# An antibody Fv against ribosomal protein uL24

The starting design is an antibody Fv modelled with both variable domains resting on large ribosomal subunit protein uL24 from Katanobacteria.

Target sequence, possibly a single domain: MKIKTNDTVEVITGKDKGTRGSVEKVFPVEKRIVIGGVNIVKRHQKATSNRAGGIIEKPAPINVSNAMLVCPHCDLKTKVGHGDKDGKSVRMCKKCGKEIT

Starting design: VH: DVQLQESGPSLVKPSQTLSLTCSVTGDSVTSGFWSWIRKFPGNRLEYMGYVFFDGKTNYNPSLKSRISITRDTSKNQYYLDLNSVTTEDTATYYCANLRKGYWGQGTLVTVSA VL: DIVLTQSPATLSVTPGNSVSLSCRASQSVANWLHWYQQKSHESPRLLIKYAYQRHSGIPSRFRGRGRGTRFRLSINSVETEDFGMYFCQQEYEPPFTFGGGTKLEIK

Backbone model:
Amino acid sequence: MKIKTNDTVEVITGKDKGTRGSVEKVFPVEKRIVIGGVNIVKRHQKATSNRAGGIIEKPAPINVSNAMLVCPHCDLKTKVGHGDKDGKSVRMCKKCGKEIT
Amino acid sequence: DVQLQESGPSLVKPSQTLSLTCSVTGDSVTSGFWSWIRKFPGNRLEYMGYVFFDGKTNYNPSLKSRISITRDTSKNQYYLDLNSVTTEDTATYYCANLRKGYWGQGTLVTVSA
Amino acid sequence: DIVLTQSPATLSVTPGNSVSLSCRASQSVANWLHWYQQKSHESPRLLIKYAYQRHSGIPSRFRGRGRGTRFRLSINSVETEDFGMYFCQQEYEPPFTFGGGTKLEIK
């Protein structure tokens, strides 16, 4: 999967189009990601002896196809290419050509 | 660690060009957006413009014909030239990469006859 | 130009109490709203980027929220080191304007 945890991504479709956030979690089999501040849903959380109840807001997963990686070097949303470094496949920014670690 | 350092004159006469240098260590001026910001007396911040990783620039329209931002990738520096200054250009000038959170320490430039 | 209006201009608080600072944009900036702190004689310090995400090394008592035109920065249990100026800044479209600031001062 081209998108990894801690990548900065930009949402390219839907109600959150144009928003940026860090990838908090990746679901590779489902091809879904959780992005901080994106696809926020409200849910009731019941009170417990250790936690007050109420309405909380959480980011819910979105399909990875609805987001593009933001290159840490050029700060542009980009398609991700692949390169080889020391025998390992590495991600490359198709806009500036630098490796995305 | 990334460090940004402004350098240049602290006093400029009206109608002259204010020229500042930002020296960058620990990161490349070919990586991201490299900006100039100024802080006027009274704590008002003004975004002046940036030079992009590919050398293209974008300037605040309020400064458009007076401002030039350039870079020298071999020295890892970028520059501010502000033409035809007046006393209203007196401010503390910062170089910065806002998205990465890097700021220089700032340099006070006074425009006075 | 996108105008950012911060309120209140000054906020007095006793250490240990919590505060909330407001920033309103003249048009939607999606979540491209950042928060900076500037103490006397220091450079601005990035606190929150993209409305929500704490920058590296920023304590968890700082929290951002908002989207579109209305944004807030919360500081839970204010510490003495937190006093100073706070600015919001948008990077949605150039020029990447700043708000007028909120001064956080001891009550």
């Amino acid at each position: 999967m081209k998108i990894k945890t801690n990548d900065t991504v930009e949402v390219i479709t839907g109600k959150d189009k144009g928003t940026r956030g860090s990838v908090e979690k990746v679901f590779p089999v489902e091809k879904r990601i959780v992005i901080g501040g994106v696809n926020i849903v409200k849910r009731h959380q019941k009170a417990t002896s250790n936690r007050a109840g109420g309405i909380i807001e959480k980011p819910a997963p979105i399909n990875v196809s609805n987001a593009m990686l933001v290159c840490p070097h050029c700060d542009l949303k980009t398609k991700v290419g692949h390169g080889d470094k020391d025998g390992k496949s590495v991600r490359m920014c198709k806009k500036c050509g630098k490796e995305i670690t | 660690d990334v460090q940004l350092q402004e350098s240049g004159p602290s006093l400029v006469k009206p109608s002259q060009t204010l020229s500042l240098t930002c020296s960058v260590t620990g990161d490349s001026v070919t990586s991201g957006f490299w900006s100039w910001i100024r802080k006027f007396p009274g704590n008002r911040l003004e975004y002046m413009g940036y030079v992009f990783f590919d050398g293209k620039t974008n300037y605040n329209p309020s400064l458009k014909s007076r401002i030039s931002i350039t870079r020298d990738t071999s020295k890892n520096q970028y520059y501010l030239d502000l033409n035809s200054v007046t006393t209203e250009d007196t401010a503390t000038y910062y170089c910065a990469n806002l998205r990465k959170g890097y700021w220089g320490q700032g340099t006070l430039v006074t425009v006075s006859a | 130009d996108i105008v950012l209006t911060q309120s209140p201009a000054t906020l007095s608080v006793t250490p240990g109490n919590s505060v909330s600072l407001s920033c309103r944009a003249s048009q939607s900036v999606a979540n491209w709203l950042h928060w900076y702190q500037q103490k006397s004689h220091e450079s601005p310090r990035l606190l929150i980027k993209y409305a929500y995400q704490r920058h590296s090394g920023i304590p968890s008592r700082f929290r951002g929220r908002g989207r579109g035109t209305r944004f807030r920065l919360s500081i839970n249990s204010v510490e003495t080191e937190d006093f100073g100026m706070y600015f919001c800044q948008q990077e949605y479209e150039p020029p990447f304007t700043f708000g007028g600031g909120t001064k956080l001062e001891i009550k």

All structures and outcomes here come from computer prediction, and none has been confirmed by experiment. Binder residues carry H: or L: for the heavy or light chain and are numbered sequentially along each, while target residues have no prefix.

The heavy chain mainly covers the target loop from His73 to Leu76, along with Cys96 and Lys98. The light chain lies along Gly18 to Ser22 and reaches Gly36 and Gly37, while its framework residue L:Arg67 forms a salt bridge with Asp16. Each candidate is built from, and compared with, the best design so far, called the parent.

## The heavy-chain loops

Q: H:Ser31 rests against His73 and hydrogen-bonds to its backbone. Does H:Ser31 to Tyr improve predicted binding?

A: No, it is a regression, and the candidate cannot be placed with confidence. A long, rigid ring may fit poorly where the small serine sat.

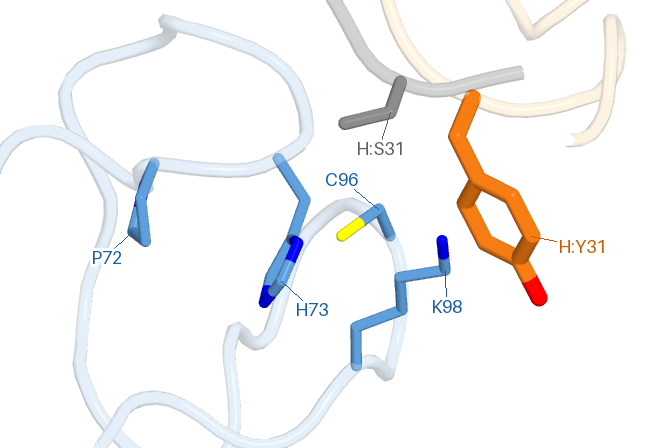
H:Ser31 to Tyr near His73 and Lys98, with the old side chain gray, the new one orange and target residues blue. These views use one predicted model apiece and draw its polar contacts as dashes; a bond that most other predictions lack is treated as absent in the text.

Q: H:Arg99 lies against Asp75, close to the like-charged Arg20. After H:Arg99 to His, how well is the binder expected to bind?

A: Probably far less well, and its pose becomes uncertain. Histidine is shorter and mostly neutral, so arginine's reach and charge at Asp75 may outweigh any repulsion from Arg20.

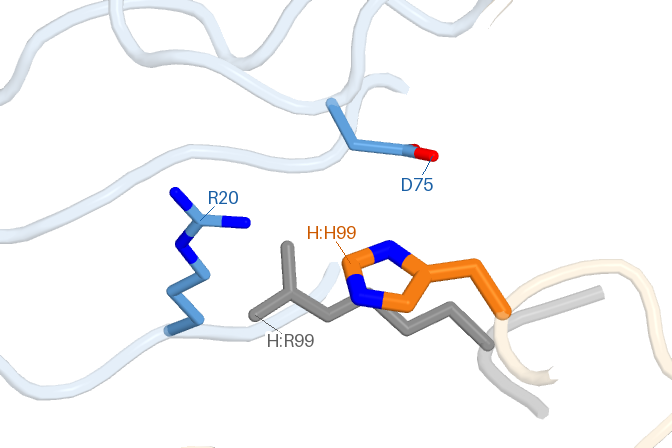
H:Arg99 to His beside Arg20 and Asp75.

Q: H:Gly32 makes a backbone hydrogen bond with His73, H:Phe53 covers Cys74, Leu76 and Cys96, H:Arg99 meets Asp75, and L:Tyr50 lies against Arg20 and hydrogen-bonds to it. What is the predicted outcome of H:Gly32 to Glu, H:Phe53 to Lys, H:Arg99 to Lys and L:Tyr50 to Val together?

A: A large reduction, with no reliable pose. Lysine on a nonpolar patch and glutamate near Asp75 are both plausible costs, but their effects cannot be separated from the rest.

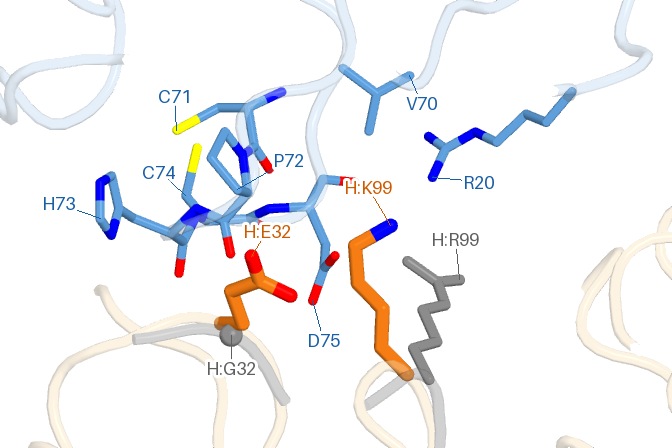
H:Arg99 to Lys and H:Gly32 to Glu, laid onto the parent's pose near Arg20, His73 and Asp75.

Q: H:Phe53 sits on Cys74, Leu76 and Cys96. Is modelled binding tighter, looser or the same with H:Phe53 to Val alone?

A: Much looser, and the arrangement is left in doubt. Valine keeps the nonpolar character but is probably too short to cover this patch.

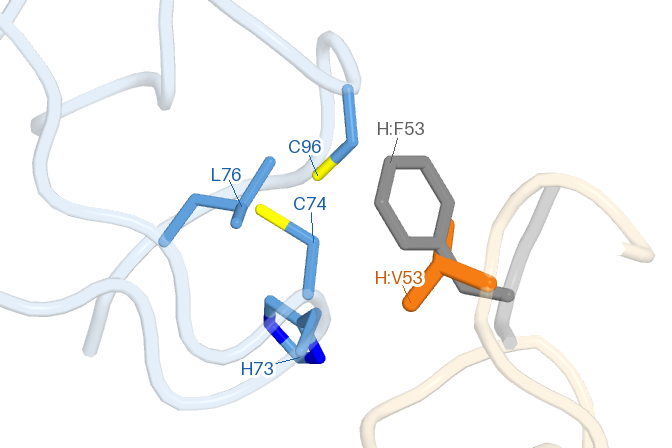
H:Phe53 to Val facing Cys74, Leu76 and Cys96.

## CDR-L1, CDR-H1 and CDR-L3

Q: L:Ala30 only grazes Gly18 and Thr19. Does L:Ala30 to Ile improve computed binding?

A: Yes, greatly, and this candidate becomes the parent. Isoleucine settles against both residues and L:Arg67 gains a hydrogen bond to Thr19, though L:Tyr52 loses touch with Gly37. The larger side chain likely fills space that alanine left open.

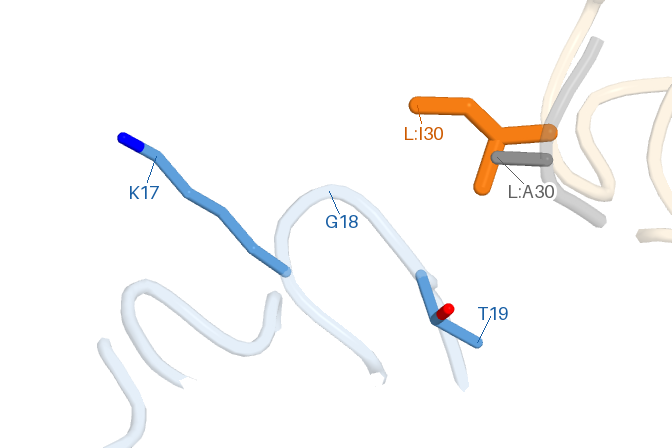
L:Ala30 to Ile next to Lys17, Gly18 and Thr19.

Q: H:Gly32 holds His73 through a backbone-to-backbone hydrogen bond. After H:Gly32 to Leu, how well should the modelled binder bind?

A: Probably about as well as before, so the parent stays. Leucine keeps the bond and adds contact with Pro72, His73 and Asp75, while L:Tyr52 regains Gly37. There is evidently room for it, but the added contact brings no clear gain here.

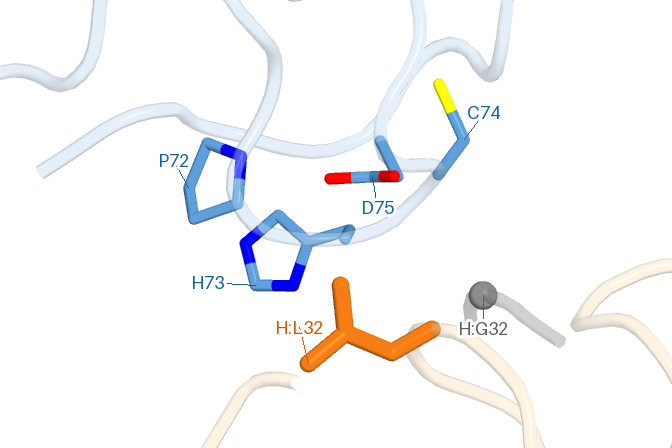
H:Gly32 to Leu along the loop from Pro72 to Asp75.

Q: H:Ser28 has no steady contact, H:Ser31 and H:Gly32 bond to His73, and L:Trp32 bonds to the Gly18 backbone while leaning on Arg20. What is the predicted outcome of H:Ser28 to Trp, H:Ser31 to Gln, H:Gly32 to Val and L:Trp32 to Asn?

A: A large reduction, without a trustworthy pose. Losing the broad tryptophan ring at Arg20 may contribute, but no substitution here is tested separately.

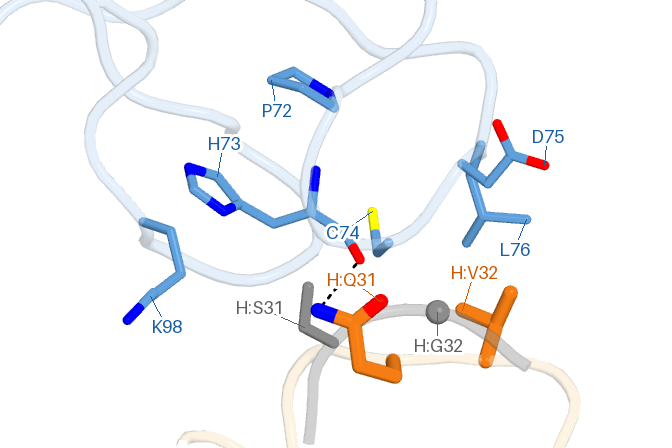
H:Gly32 to Val and H:Ser31 to Gln near His73, Asp75 and Lys98.

Q: L:Glu91 makes no lasting contact with the target. Is predicted binding tighter, looser or the same with L:Glu91 to Asp?

A: Tighter, and the substitution is carried into the new parent. Aspartate makes no lasting contact either, so the contacts do not explain the gain.

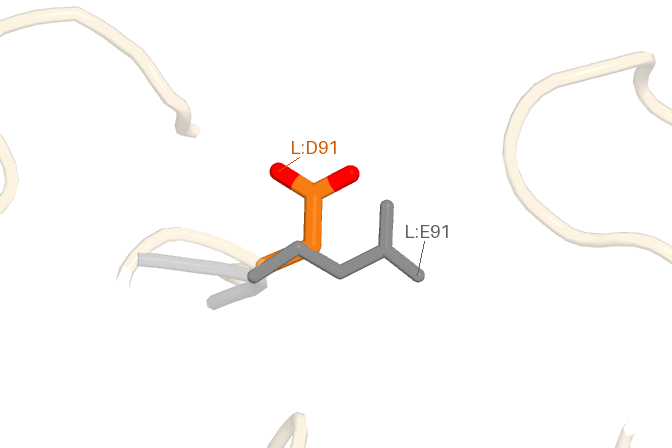
L:Glu91 to Asp, with no target residue close enough to be drawn.

## The aromatic residues and their neighbours

Q: H:Phe52 touches Cys74 and Leu76, and H:Phe53 touches Cys74 and Cys96. L:Asn31 rests on Thr19 and bonds to the Arg20 backbone, while L:Tyr50 meets Arg20. Does combining H:Phe52 to Tyr, H:Phe53 to Tyr, L:Asn31 to Phe and L:Tyr50 to His improve predicted binding?

A: No, it is a large regression, and no dependable pose emerges. Adding hydroxyls at a nonpolar patch and removing asparagine's amide could each hurt, though neither can be singled out.

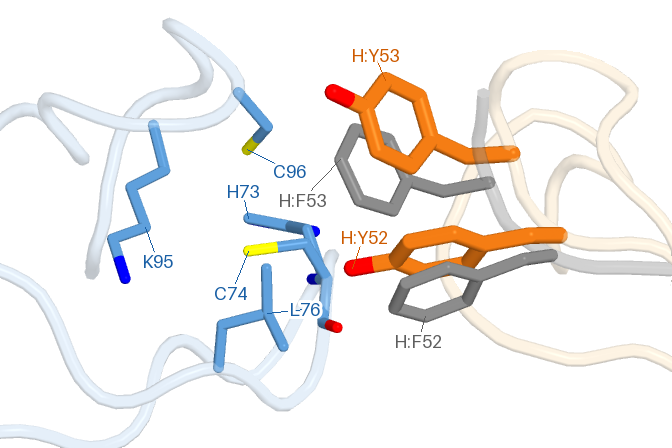
H:Phe53 to Tyr and H:Phe52 to Tyr, laid onto the parent's pose by Cys74, Leu76 and Cys96.

Q: H:Phe33 lies against Asp75. After H:Phe33 to Asn, how well is the binder expected to bind?

A: Probably about as well, and the parent is unchanged. Asparagine hardly reaches Asp75, suggesting that the ring's contact with this charged residue contributes little.

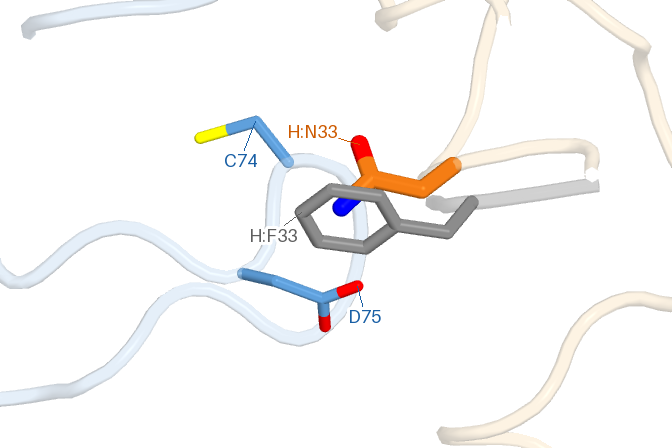
H:Phe33 to Asn near Cys74 and Asp75.

Q: L:Trp32 engages Gly18 and Arg20, while L:Tyr50 touches Arg20, L:Tyr52 touches Gly37 and L:Gln53 touches Gly21. What is the computed outcome of L:Trp32 to Glu, L:Tyr50 to Trp, L:Tyr52 to His and L:Gln53 to Tyr?

A: A large reduction, with the binder's position unresolved. Glutamate might seem a natural partner for Arg20, but this combination replaces both rings that meet the arginine and may spoil their fit.

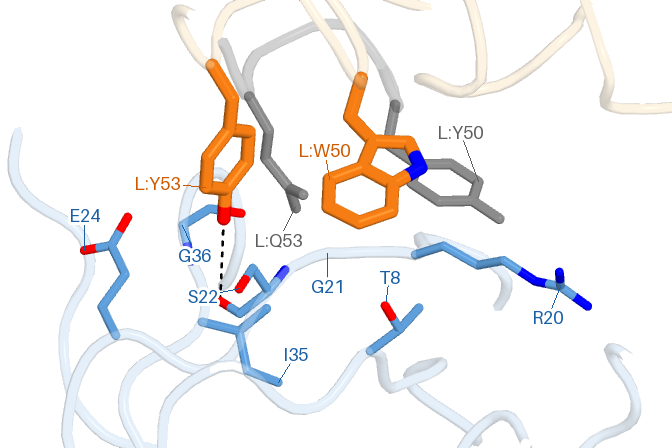
L:Gln53 to Tyr and L:Tyr50 to Trp near Arg20, Gly21 and Ser22.

Q: H:Phe33 still rests on Asp75 in the parent. Is predicted binding tighter, looser or the same with H:Phe33 to Val?

A: About the same, so valine is not kept. It only brushes Asp75, while H:Ser31 picks up contact with Lys98. With both polar and nonpolar replacements tolerated, the ring appears dispensable.

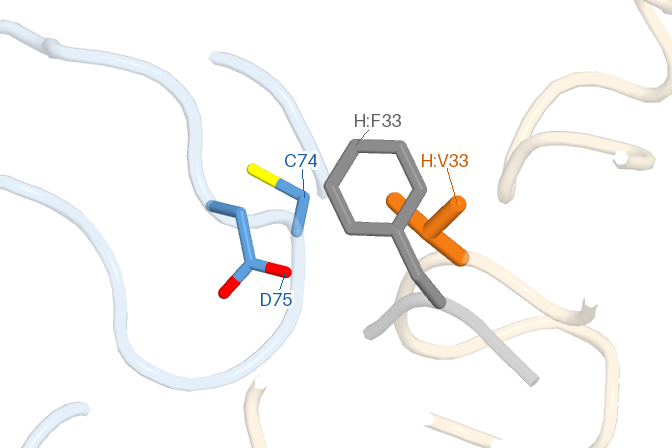
H:Phe33 to Val near Cys74 and Asp75.

Q: L:Asn31 touches Thr19 and hydrogen-bonds to the Arg20 backbone. Does L:Asn31 to Leu improve modelled binding?

A: No, it is a large regression, and the pose becomes unreliable. Leucine is similar in size but its side chain cannot hydrogen-bond, which suggests that the amide matters.

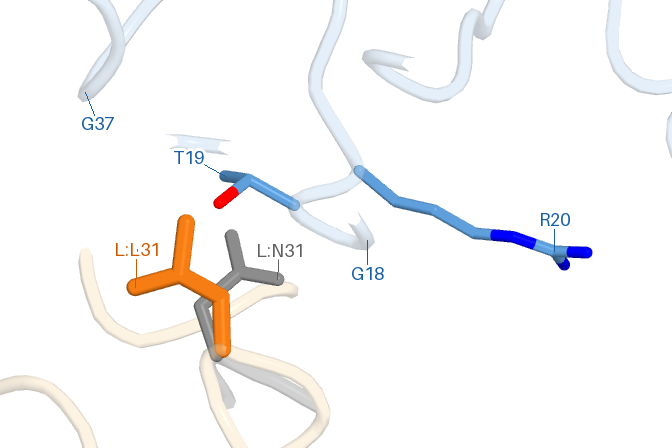
L:Asn31 to Leu, laid onto the parent's pose beside Thr19 and Arg20.

Q: L:Tyr52 lies over Gly37. After L:Tyr52 to Phe, how well is the binder predicted to bind?

A: Probably about as well, and the parent stands. Phenylalanine covers Gly36 and Gly37. Glycines expose their backbone to a flat ring, so the hydroxyl seems unnecessary in this parent.

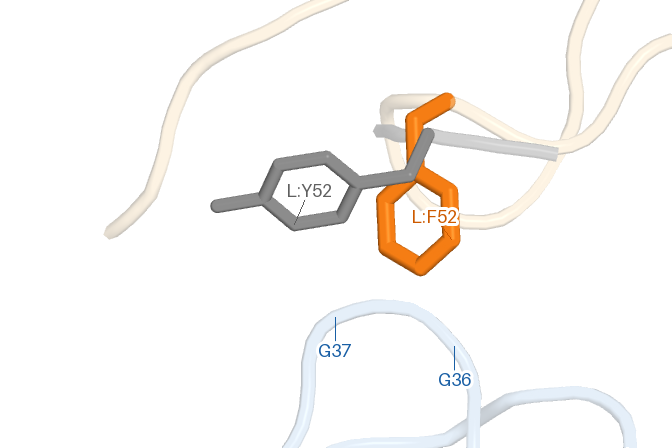
L:Tyr52 to Phe over Gly36 and Gly37.

## Around Gly18, His73 and Arg20

Q: L:Ile30 contacts Gly18 and Thr19, L:Gln53 contacts Gly21, and L:Asp91 and L:Pro94 have no steady partners. What is the predicted outcome of L:Ile30 to Lys, L:Gln53 to Glu, L:Asp91 to Glu and L:Pro94 to Thr?

A: A reduction. L:Lys30 touches Gly18 and bonds to the Lys17 backbone, L:Glu53 bonds to Ser22, and L:Glu91 and L:Thr94 make no steady contact. L:Arg67 trades its Thr19 bond for a salt bridge with Asp16, and H:Ser31 loses its His73 bond. Undoing the earlier gain at L:91 may be part of the cost.

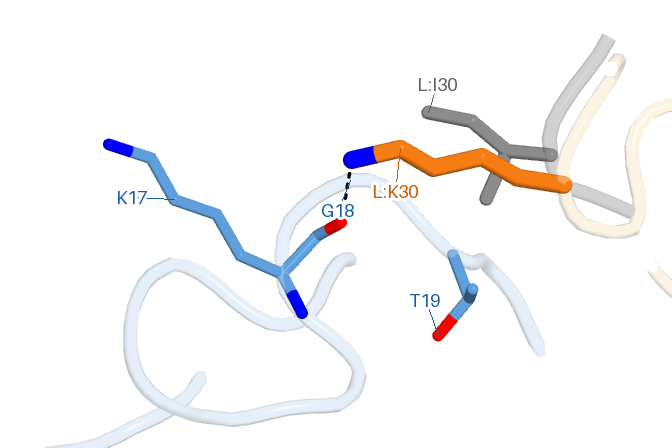
L:Ile30 to Lys beside Lys17, Gly18 and Thr19.

Q: H:Ser31 and H:Gly32 bond to His73, L:Ile30 contacts Gly18 and Thr19, and L:Pro94 has no steady partner. Is predicted binding tighter, looser or the same with H:Ser31 to Leu, H:Gly32 to Leu, L:Ile30 to Lys and L:Pro94 to Glu?

A: Tighter, and all four pass into the new parent. H:Leu31 lies against His73 and Lys98, while H:Leu32 keeps the backbone bond and spans Pro72 to Asp75. L:Lys30 touches Gly18, and L:Glu94 has no steady contact. The bonds from H:Thr30 to Lys98 and L:Arg67 to Thr19 disappear, as does H:Phe33's contact with Asp75. Broader coverage of the His73 loop may outweigh these losses, but this candidate alone cannot assign credit.

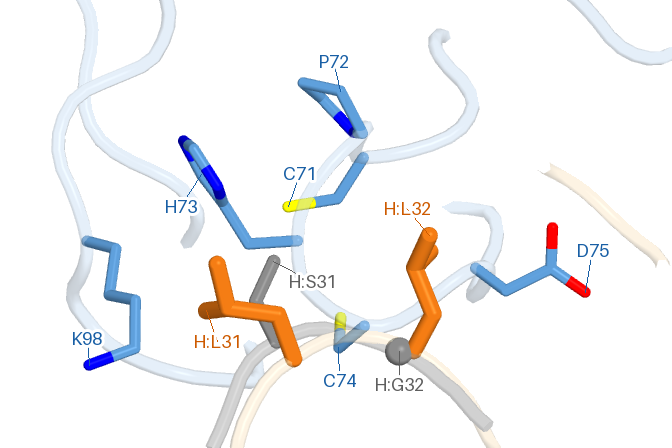
H:Gly32 to Leu and H:Ser31 to Leu near Pro72, His73, Asp75 and Lys98.

Q: H:Leu32 spans Pro72 to Asp75 and bonds to the His73 backbone. Does H:Leu32 to Gly improve computed binding?

A: No, it is a regression. The backbone bond survives and H:Phe33 regains Asp75, but leucine's contacts vanish and L:Lys30 leaves Gly18. Leucine made no clear difference earlier, so its value seems to depend on the accompanying substitutions.

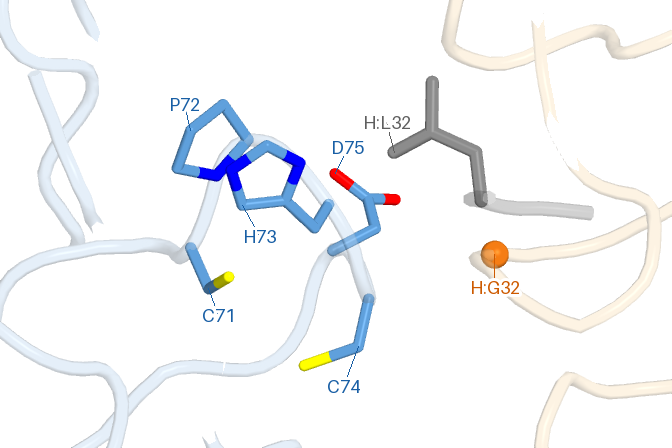
H:Leu32 to Gly along the loop from Cys71 to Asp75.

Q: L:Tyr50 lies against Arg20 and hydrogen-bonds to it. After L:Tyr50 to Gly, how well is the binder expected to bind?

A: Probably far less well. Glycine makes no steady contact, and H:Leu32 loses touch with Pro72. Tyrosine offers arginine both an aromatic surface and a polar partner, and losing both likely explains the drop.

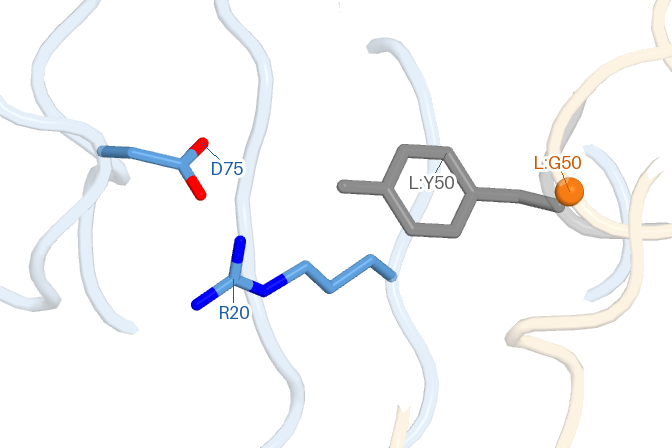
L:Tyr50 to Gly near Arg20 and Asp75.

## What the target wants from a binder

The best design overall carries H:Leu31, H:Leu32, L:Lys30, L:Asp91 and L:Glu94. It is predicted to bind far better than the start, with a confidently modelled interface.

Final design: VH: DVQLQESGPSLVKPSQTLSLTCSVTGDSVTLLFWSWIRKFPGNRLEYMGYVFFDGKTNYNPSLKSRISITRDTSKNQYYLDLNSVTTEDTATYYCANLRKGYWGQGTLVTVSA VL: DIVLTQSPATLSVTPGNSVSLSCRASQSVKNWLHWYQQKSHESPRLLIKYAYQRHSGIPSRFRGRGRGTRFRLSINSVETEDFGMYFCQQDYEEPFTFGGGTKLEIK

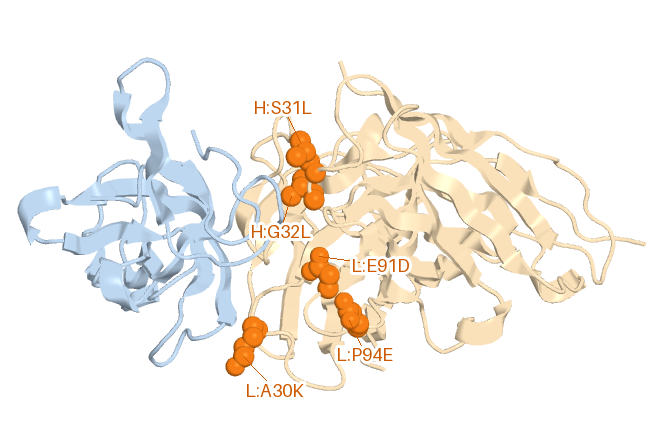
The whole final complex, with the target pale blue, the binder pale orange and side chains that differ from the start as orange spheres.

On the heavy chain, the predictions favor a large nonpolar ring at H:53 over Cys74, Leu76 and Cys96, with H:Phe52 alongside. They favor arginine at H:99, which forms a salt bridge with Asp75 in the final model. Leucine at H:32 helps in the final combination, where H:Leu31 joins it at His73.

On the light chain, they favor holding Arg20 with L:Asn31 at its backbone and L:Tyr50 against it. L:Trp32 also touches it, though that residue is never changed alone. At L:30, isoleucine clearly beats alanine at Gly18, while lysine appears in both a worse and a better combination. Aspartate is preferred to glutamate at L:91 for reasons the contacts do not show. H:33 tolerates smaller side chains, and L:52 accepts tyrosine or phenylalanine, although the final tyrosine also bonds to Glu24 and the Gly36 backbone.

The predictions argue against shrinking H:Phe53 or L:Tyr50, putting histidine at H:99, making L:31 nonpolar or placing tyrosine at H:31. Every combination that replaces one of the rings facing Arg20 also fares far worse.